Student: What is the target here, and which part of it does the binder face? I have two sequences.
Target: MRHQKKRGMKLGTDASHTKAMKKSLVAALLANDRIKTTLPRAKAIRGNVDRVITWAKKGDLHSRRLAIAAVGDKEIVREVFEKAEQGMWADRNGGYTRIMKLGPRKGDNAEIAIIELVNEPVKKAAAPTKVEPVAEKAEDAE
Starting nanobody: DVQLQASGGGSVQAGGSLRLSCVASQNISSFDFMGWYRQVPGSQRERVALIIFDFIDVAGSVEGRFTISRDNAKNSIYLQMNNLKPEDSAVYYCRAYRGRSYWGQGTQVTVSS

Co-folded model of the target and the binder:
């Protein structure tokens, strides 16, 4: 057999198809909070999802435009930005997804996983909203 | 360019069943994900059941009671809803995704206790 580079060239779009699938899986996860897929696919989209959520936490117009380019659907991006504004990921810096392995699928032994958005609140201590002088005022009130 | 027509809603007593249908104007095998969502007025739309590529994912609140299916020959997806509860009352929407989302009009489901 003659050596040819890029066996996927018979389709001419293998890299484009893979990129399109990743983009749609990112959209599906962000729209639905959890999806079931193969483990390689779940790992492949994790970074992109974390990046979109990082942009949503920034919340500015530039970040929104980057998120739309990455996701493709303005409605899904709007929903993610609203969740971030409501504080869903406020106490996190990265790590916005988790993967749970389900083991091999019967039939073809594909390794199956669930990837989901972390949506459990991580409460950080609220900054004191009343900073008036409750401390030490008893002695110095004189 | 893609149109989705949802139907099959109605009123039922608790414990009853309904079957929702969503018919697409284009071949549904071309969509990367499709599914059903529901919304109660004043609340965010929530996911019910999805087909994502070759996987089905059903929300925990309806798992075991609701089943999603599709029929490529009829360009349709279905939601079979069994053992309905009052908290299942909502407007149900179908969605199909191919580079962006396409939504059907809602169909009302009302479950009386």
């Amino acid at each position: 057999m003659r050596h040819q580079k890029k066996r996927g060239m018979k389709l001419g779009t293998d890299a484009s198809h893979t990129k399109a699938m990743k983009k749609s899986l990112v959209a599906a996860l962000l729209a639905n909070d959890r999806i079931k897929t193969t483990l390689p696919r779940a790992k492949a989209i994790r970074g992109n999802v974390d990046r979109v959520i990082t942009w949503a936490k920034k919340g500015d117009l530039h970040s929104r435009r980057l998120a739309i380019a990455a996701v493709g659907d303005k409605e899904i991006v709007r929903e993610v930005f609203e969740k971030a504004e409501q504080g869903m990921w406020a106490d996190r810096n990265g790590g916005y997804t988790r993967i749970m392995k389900l083991g091999p699928r019967k039939g073809d032994n594909a390794e199956i996983a669930i990837i989901e958005l972390v949506n459990e609140p991580v409460k950080k201590a609220a900054a004191p909203t009343k900073v008036e002088p409750v401390a030490e005022k008893a002695e110095d009130a004189e | 360019d893609v149109q989705l027509q949802a139907s099959g809603g109605g009123s039922v007593q608790a414990g009853g069943s309904l079957r929702l249908s969503c018919v697409a104007s284009q071949n549904i095998s071309s969509f990367d994900f499709m599914g059903w969502y529901r919304q109660v007025p004043g609340s965010q739309r929530e996911r019910v059941a999805l087909i994502i590529f070759d996987f089905i994912d059903v929300a925990g609140s309806v798992e075991g009671r609701f089943t999603i299916s599709r029929d490529n020959a009829k360009n349709s997806i279905y939601l079979q809803m069994n053992n309905l509860k009052p908290e299942d009352s909502a407007v149900y929407y179908c969605r199909a995704y191919r580079g962006r989302s396409y939504w059907g009009q809602g169909t009302q489901v009302t479950v009386s206790s």

Tutor: The target is bacterial ribosomal protein L17, from the large ribosomal subunit. The site combines a helix offering Met21, Ser24, Leu25, Ala27, Ala28, Ala31 and Asn32, strands carrying the basic residues Arg34, Lys36 and Arg105, and a loop with Gly72 and Asp73. So it has a greasy helix face, a positive stretch and a small acidic corner. Residue numbers simply count along each chain, not by an antibody scheme.

Student: How does the starting nanobody meet it?

Tutor: In the model, CDR1 places Asp32 at Ser24 and Phe33 on Ala28. CDR2 sets Phe53 on Met21, Ser24 and Leu25, Phe55 across the strands, and Asp54 and Asp57 in salt bridges with Arg105 and Arg34. CDR3 brings Tyr97 and Ser101 to the Asp73 loop. Structures and binding changes alike come from a prediction model's own scoring of the interface; nothing is measured in a lab.

Student: The first variant has three replacements: Asp57→Trp in CDR2, with Arg95→Tyr and Tyr97→Phe in CDR3. Is this an upgrade?

Tutor: No, a large predicted downgrade, so the baseline stays. Trp57 swaps the salt bridge with Arg34 for contact with Asn32. Tyr95 gains a hydrogen bond to Asp73, where Arg95 had only grazed the helix. Phe97 still packs on Ala27 and Asp73 but loses the hydrogen bond to Val71's backbone. The whole pose shifts too. Losing the charge pair with Arg34 probably hurts, but the three changes can't be separated.

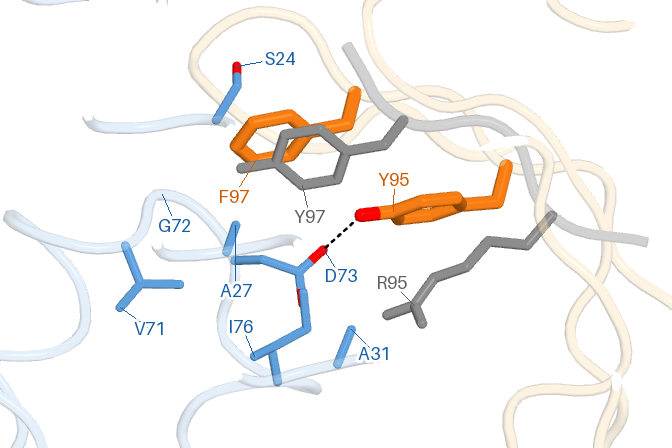
Tyr97→Phe and Arg95→Tyr beside Ala27, Val71, Asp73 and Ile76, with the old side chains gray, the new ones orange and the target's residues blue. Each close-up shows one of several predicted models, with close polar atoms joined by dashes; the text counts only contacts that most of the models share.

Student: Next, Asp32→Glu in CDR1, Phe53→Arg in CDR2 and Ser101→Thr in CDR3. Would the binder bind better or worse?

Tutor: Much worse, the model predicts, and the baseline is unchanged. Glu32 still packs on Ser24 but loses its hydrogen bond. Thr101 keeps both of Ser101's hydrogen bonds to Asp73. Phe53 had packed on Met21, Ser24 and Leu25; Arg53 only grazes the first two. A charged chain probably suits that greasy patch poorly, though this variant doesn't isolate it.

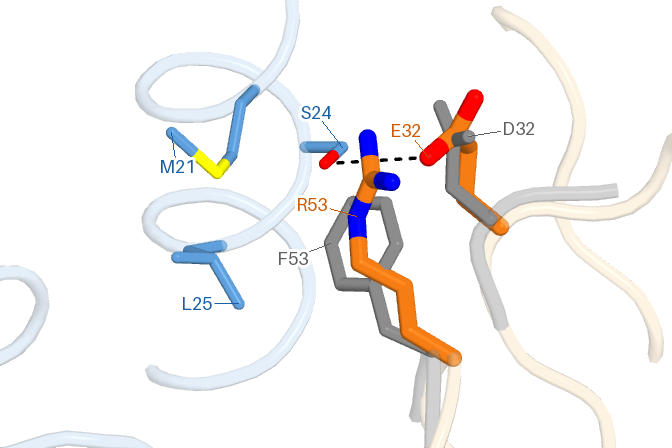
Phe53→Arg and Asp32→Glu near Met21, Ser24 and Leu25.

Student: Now Ile56→Glu, alone, in CDR2. Should I expect it to leave binding intact, or change it?

Tutor: Change it, for the better, by prediction, and it becomes the new baseline. Residue 56 only skims Lys36 before and after. The gain appears next door: Asp57 adds a salt bridge with Lys36 while keeping Arg34. Ile52 loses Ala28 and Phe53 loses Ser24. Perhaps extra negative charge simply suits this positive stretch.

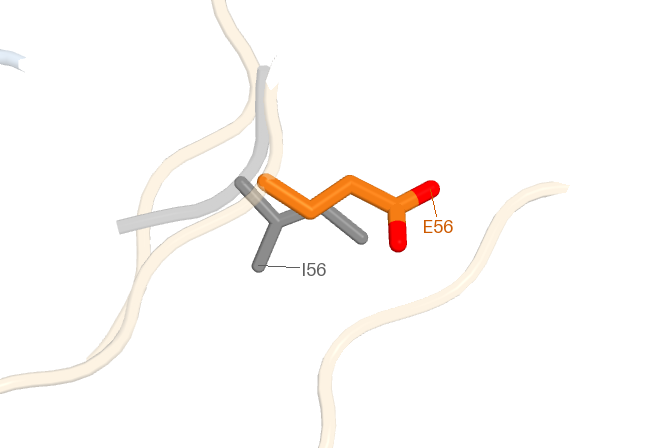
Ile56→Glu, with no target residue close enough to be drawn.

Student: From that baseline, Asp54→Tyr, also in CDR2. Is it an upgrade?

Tutor: No, a predicted downgrade, so Asp54 stays. It held a salt bridge with Arg105, whereas Tyr54 finds no steady partner on the target. Asp57 also loses its new salt bridge with Lys36. Tyrosine carries no charge to offer the arginine, which is the likely reason.

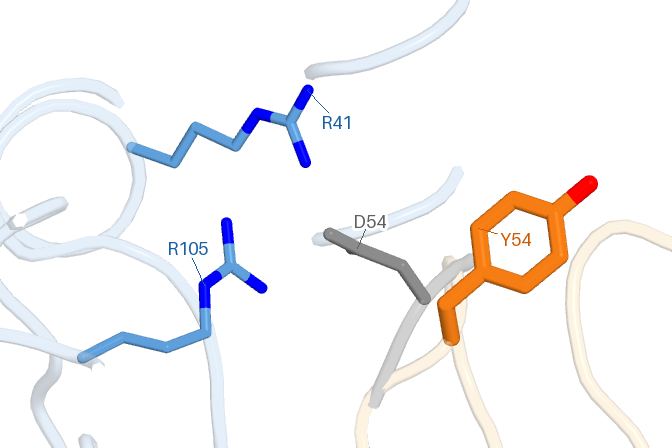
Asp54→Tyr near Arg41 and Arg105.

Student: What about Phe55→Asp, one residue along? Would binding be better or worse?

Tutor: Neither; it is predicted to be similar, and the baseline keeps Phe55. The phenylalanine packs on Lys36, Thr37, Thr38, Arg105 and Ile112. Asp55 keeps only Lys36 from that set but forms a salt bridge with Arg105, taking over as Asp54 loses its own. Glu56's backbone also gains a hydrogen bond to Lys36. Charge pairing may roughly repay the lost packing.

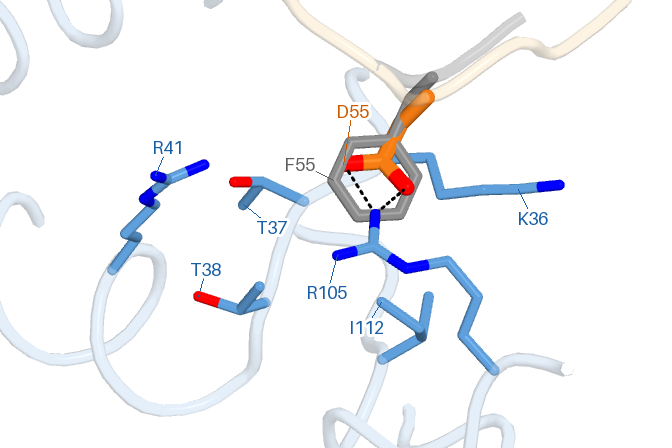
Phe55→Asp near Lys36, Thr37, Thr38, Arg105 and Ile112.

Student: Then three together: Phe33→Leu in CDR1, with Phe53→Ser and Phe55→Gln in CDR2. Should I expect binding to stay intact, or change?

Tutor: Change, for the worse, and by a wide predicted margin; the baseline stands. The model can't settle on a way to dock this variant, so there are no new contacts to compare. What is at stake is Phe33 on Ala28, Phe53 on Met21 and Leu25, and Phe55 over the strands. Removing three aromatic rings at once plausibly costs too much greasy surface, but no single one can be blamed.

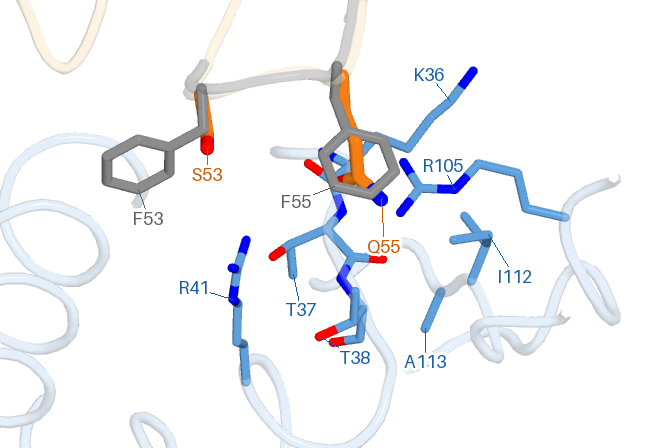
Phe55→Gln and Phe53→Ser, laid onto the earlier design's pose, near Lys36, Thr37, Arg105 and Ile112.

Student: Phe33→Lys on its own, then. Is that an upgrade?

Tutor: No, a large predicted downgrade, and Phe33 remains. Phe33 packs on Ala28; with Lys33 the model again finds no dependable docking. A positive charge facing an alanine-rich helix is a likely misfit.

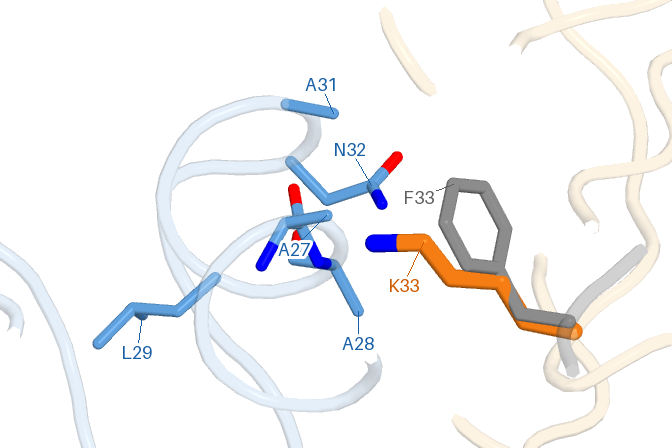
Phe33→Lys, laid onto the earlier design's pose, near Ala27, Ala28, Ala31 and Asn32.

Student: Next, Phe55→Tyr and Asp57→Asn in CDR2, with Arg95→Tyr in CDR3. Would this bind better or worse?

Tutor: Far worse, according to the prediction, so none is kept. Tyr55 holds on to Lys36 alone. Asn57 gives up the salt bridges with Arg34 and Lys36 and turns to Asn32. Tyr95 gains a hydrogen bond to Asp73, but Tyr37 and Arg47 lose theirs to Asn32. The missing charge at 57 is a reasonable suspect, not a proven one.

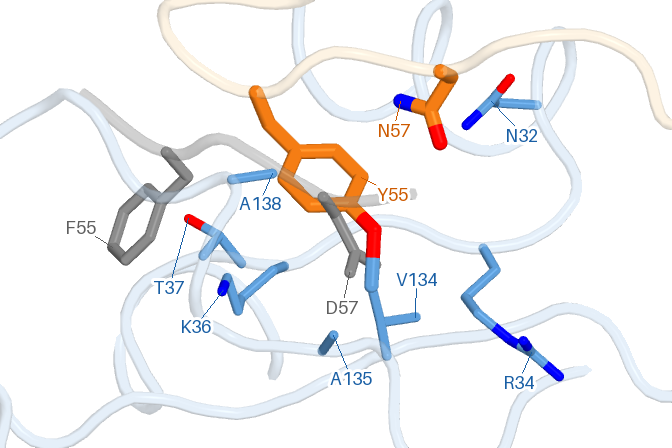
Phe55→Tyr and Asp57→Asn near Asn32, Arg34, Lys36 and Thr37.

Student: Phe55→Gly, by itself. Should I expect binding to hold or change?

Tutor: Change, much for the worse, the model says; Phe55 stays. No trustworthy docked pose emerges. Glycine has no side chain, so it can supply neither phenylalanine's packing over the strands nor the charge that Asp55 offered, which probably explains the difference.

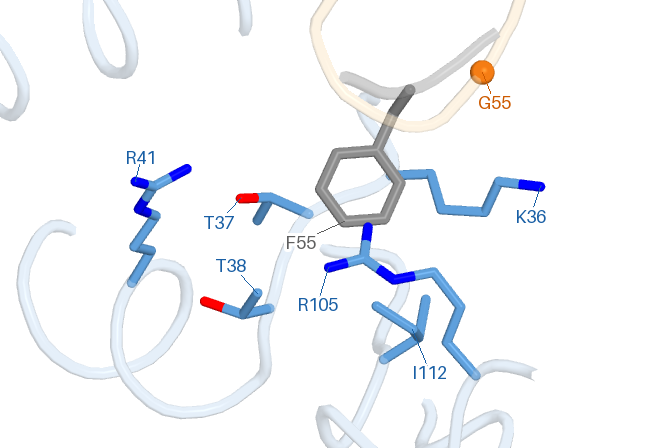
Phe55→Gly near Lys36, Thr37, Thr38, Arg105 and Ile112.

Student: Back to CDR1, with Phe33→Trp. Is that an upgrade?

Tutor: Yes, a predicted upgrade, and it joins the baseline. Trp33 keeps Phe33's packing on Ala28, extends it to Ala31, and hydrogen-bonds to Ser24's backbone. A larger aromatic that can also hydrogen-bond seems to suit this helix.

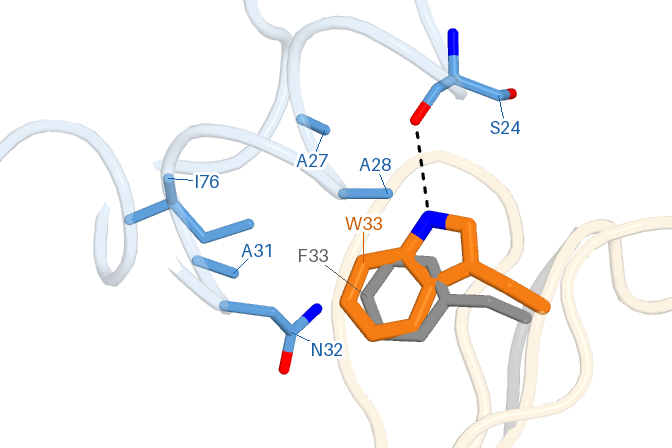
Phe33→Trp near Ser24, Ala28 and Ala31.

Student: With Trp33 in place, try Asp32→Glu in CDR1 plus Gly99→Leu and Ser101→Ala in CDR3. Better or worse?

Tutor: Neither, it should be similar, so the baseline doesn't move. Glu32 packs on Ser24 without Asp32's hydrogen bond. Leu99, like Gly99, makes only light contact with the loop. Ala101 keeps the backbone hydrogen bond to Asp73 but loses the side chain's. Trp33 gains packing on Ser24 and Ile76, while Asp54 loses a salt bridge with Arg41. Those gains and losses may roughly cancel.

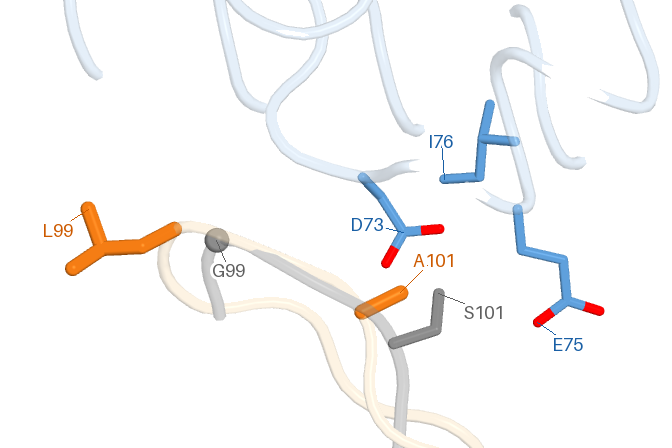
Ser101→Ala and Gly99→Leu near Asp73, Glu75 and Ile76.

Student: Now three CDR2 replacements: Ile52→Val, Phe55→Ile and Glu56→Tyr. Will binding stay intact, or change?

Tutor: Change, for the better, by prediction, and all three enter the baseline. Val52 packs on Ile35 just as Ile52 did. Ile55 keeps Lys36 and Thr37 but gives up Thr38, Arg105 and Ile112. Tyr56 still only skims Lys36. Phe53 regains Ser24, and Asp54 loses its salt bridge with Arg41. These contacts don't really explain the gain, and no one replacement can claim it.

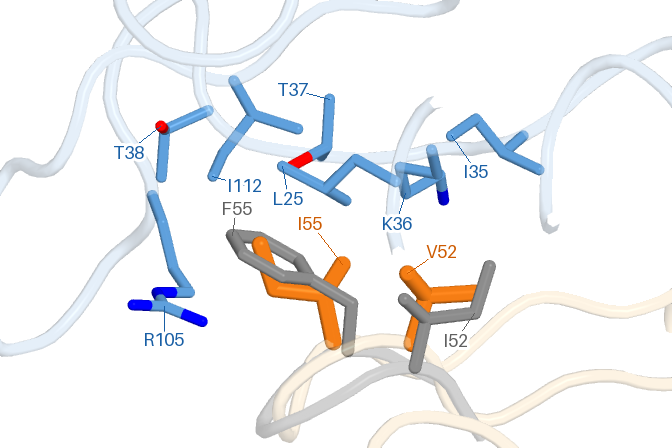
Phe55→Ile and Ile52→Val near Ile35, Lys36 and Thr37.

Student: On that baseline, Ile55→Asp. An upgrade?

Tutor: No, more of a sidegrade in the model's view, so Ile55 stays. Asp55 still packs on Lys36 and Thr37 and adds a salt bridge with Arg105, while Phe53 loses Ser24. As before, charge appears to be a workable alternative to greasy packing here.

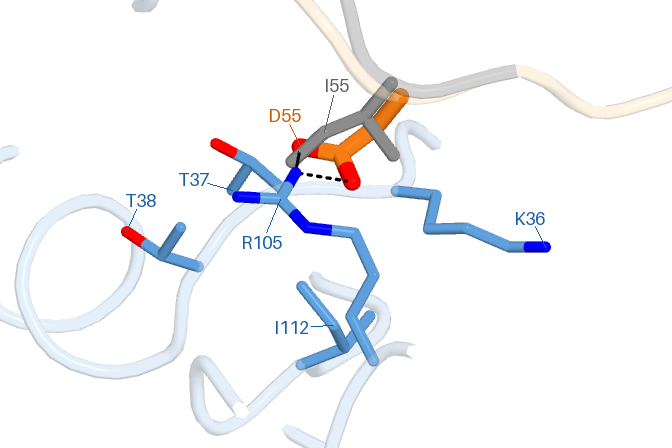
Ile55→Asp near Lys36, Thr37 and Arg105.

Student: And Val52→Arg, in the middle of CDR2? Better or worse?

Tutor: Much worse, by prediction, and Val52 is kept. Arg52 leaves Ile35, packs on Leu25 and sits close to Arg41, another positive charge. Phe53 loses Met21, Ser24 and Leu25. Repulsion and the displaced phenylalanine together probably account for it.

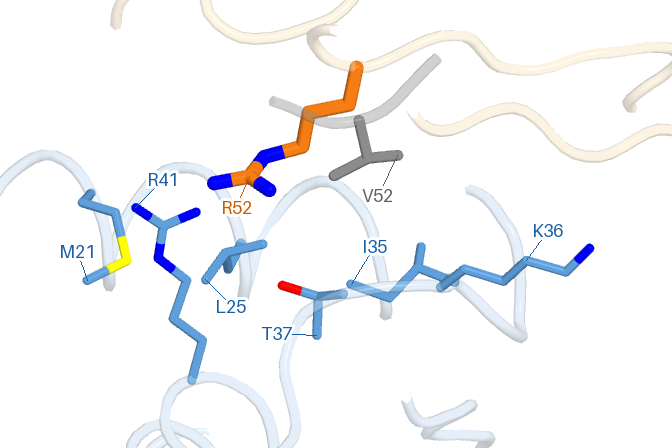
Val52→Arg near Met21, Leu25, Ile35 and Arg41.

Student: Asp32→Pro, in CDR1. Should I expect it to leave binding intact, or change it?

Tutor: Leave it intact, the model suggests, so the baseline keeps Asp32. Pro32 still packs on Ser24 but loses the hydrogen bond, while Trp103 gains one to Glu75. That bond to Ser24 seems to matter little.

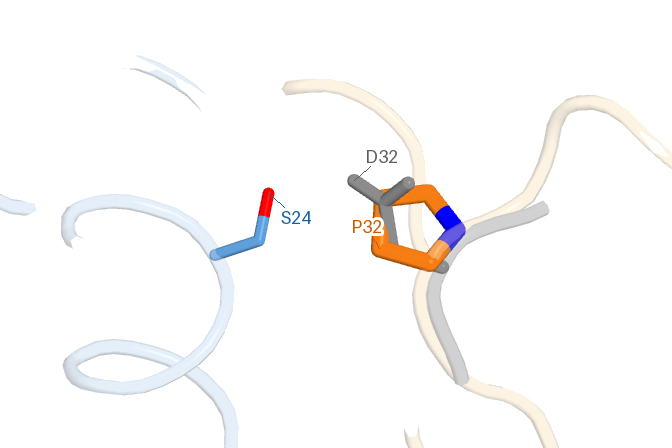
Asp32→Pro near Ser24.

Student: So which design comes out on top?

Tutor: The one carrying Trp33, Val52, Ile55 and Tyr56, predicted to bind far better than the starting nanobody.
Best design: DVQLQASGGGSVQAGGSLRLSCVASQNISSFDWMGWYRQVPGSQRERVALIVFDIYDVAGSVEGRFTISRDNAKNSIYLQMNNLKPEDSAVYYCRAYRGRSYWGQGTQVTVSS

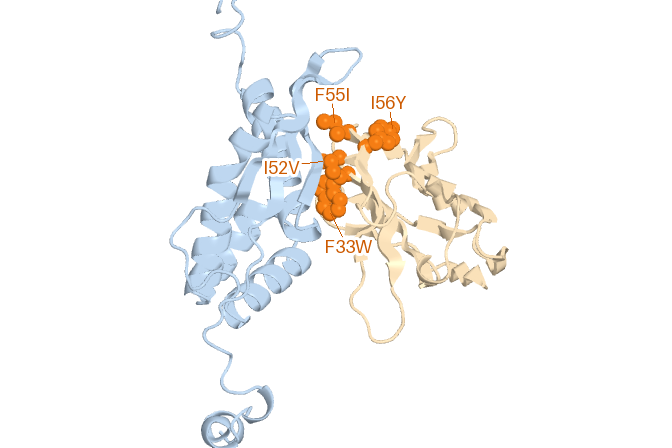
The whole final complex, target pale blue and binder pale orange, with the side chains that differ from the start as orange spheres.

Student: What does this target want from a binder, then?

Tutor: The predictions favor a large aromatic at 33 against the alanine-rich helix: tryptophan beats phenylalanine, and lysine fails. They favor a small greasy residue at 52, valine or isoleucine, and not arginine. Phe53 looks worth keeping on Met21 and Leu25, though its replacements were only tried in company.

Facing the basic strands, acids are favored: Asp54 outdoes tyrosine, and both variants lacking Asp57 fare far worse, though other changes came with them. Position 55 accepts a greasy side chain or aspartate, but not glycine. At 56, glutamate improves on isoleucine, and tyrosine also works within a winning trio.

On the Asp73 loop, Tyr97 and Ser101 carry the contacts, yet Ala101 is tolerated in one combination, and Phe97 was never tested alone. Position 32 is forgiving. Above all, avoid adding positive charge against the greasy helix or near the target's arginines, and avoid stripping out side chains that cover the strands.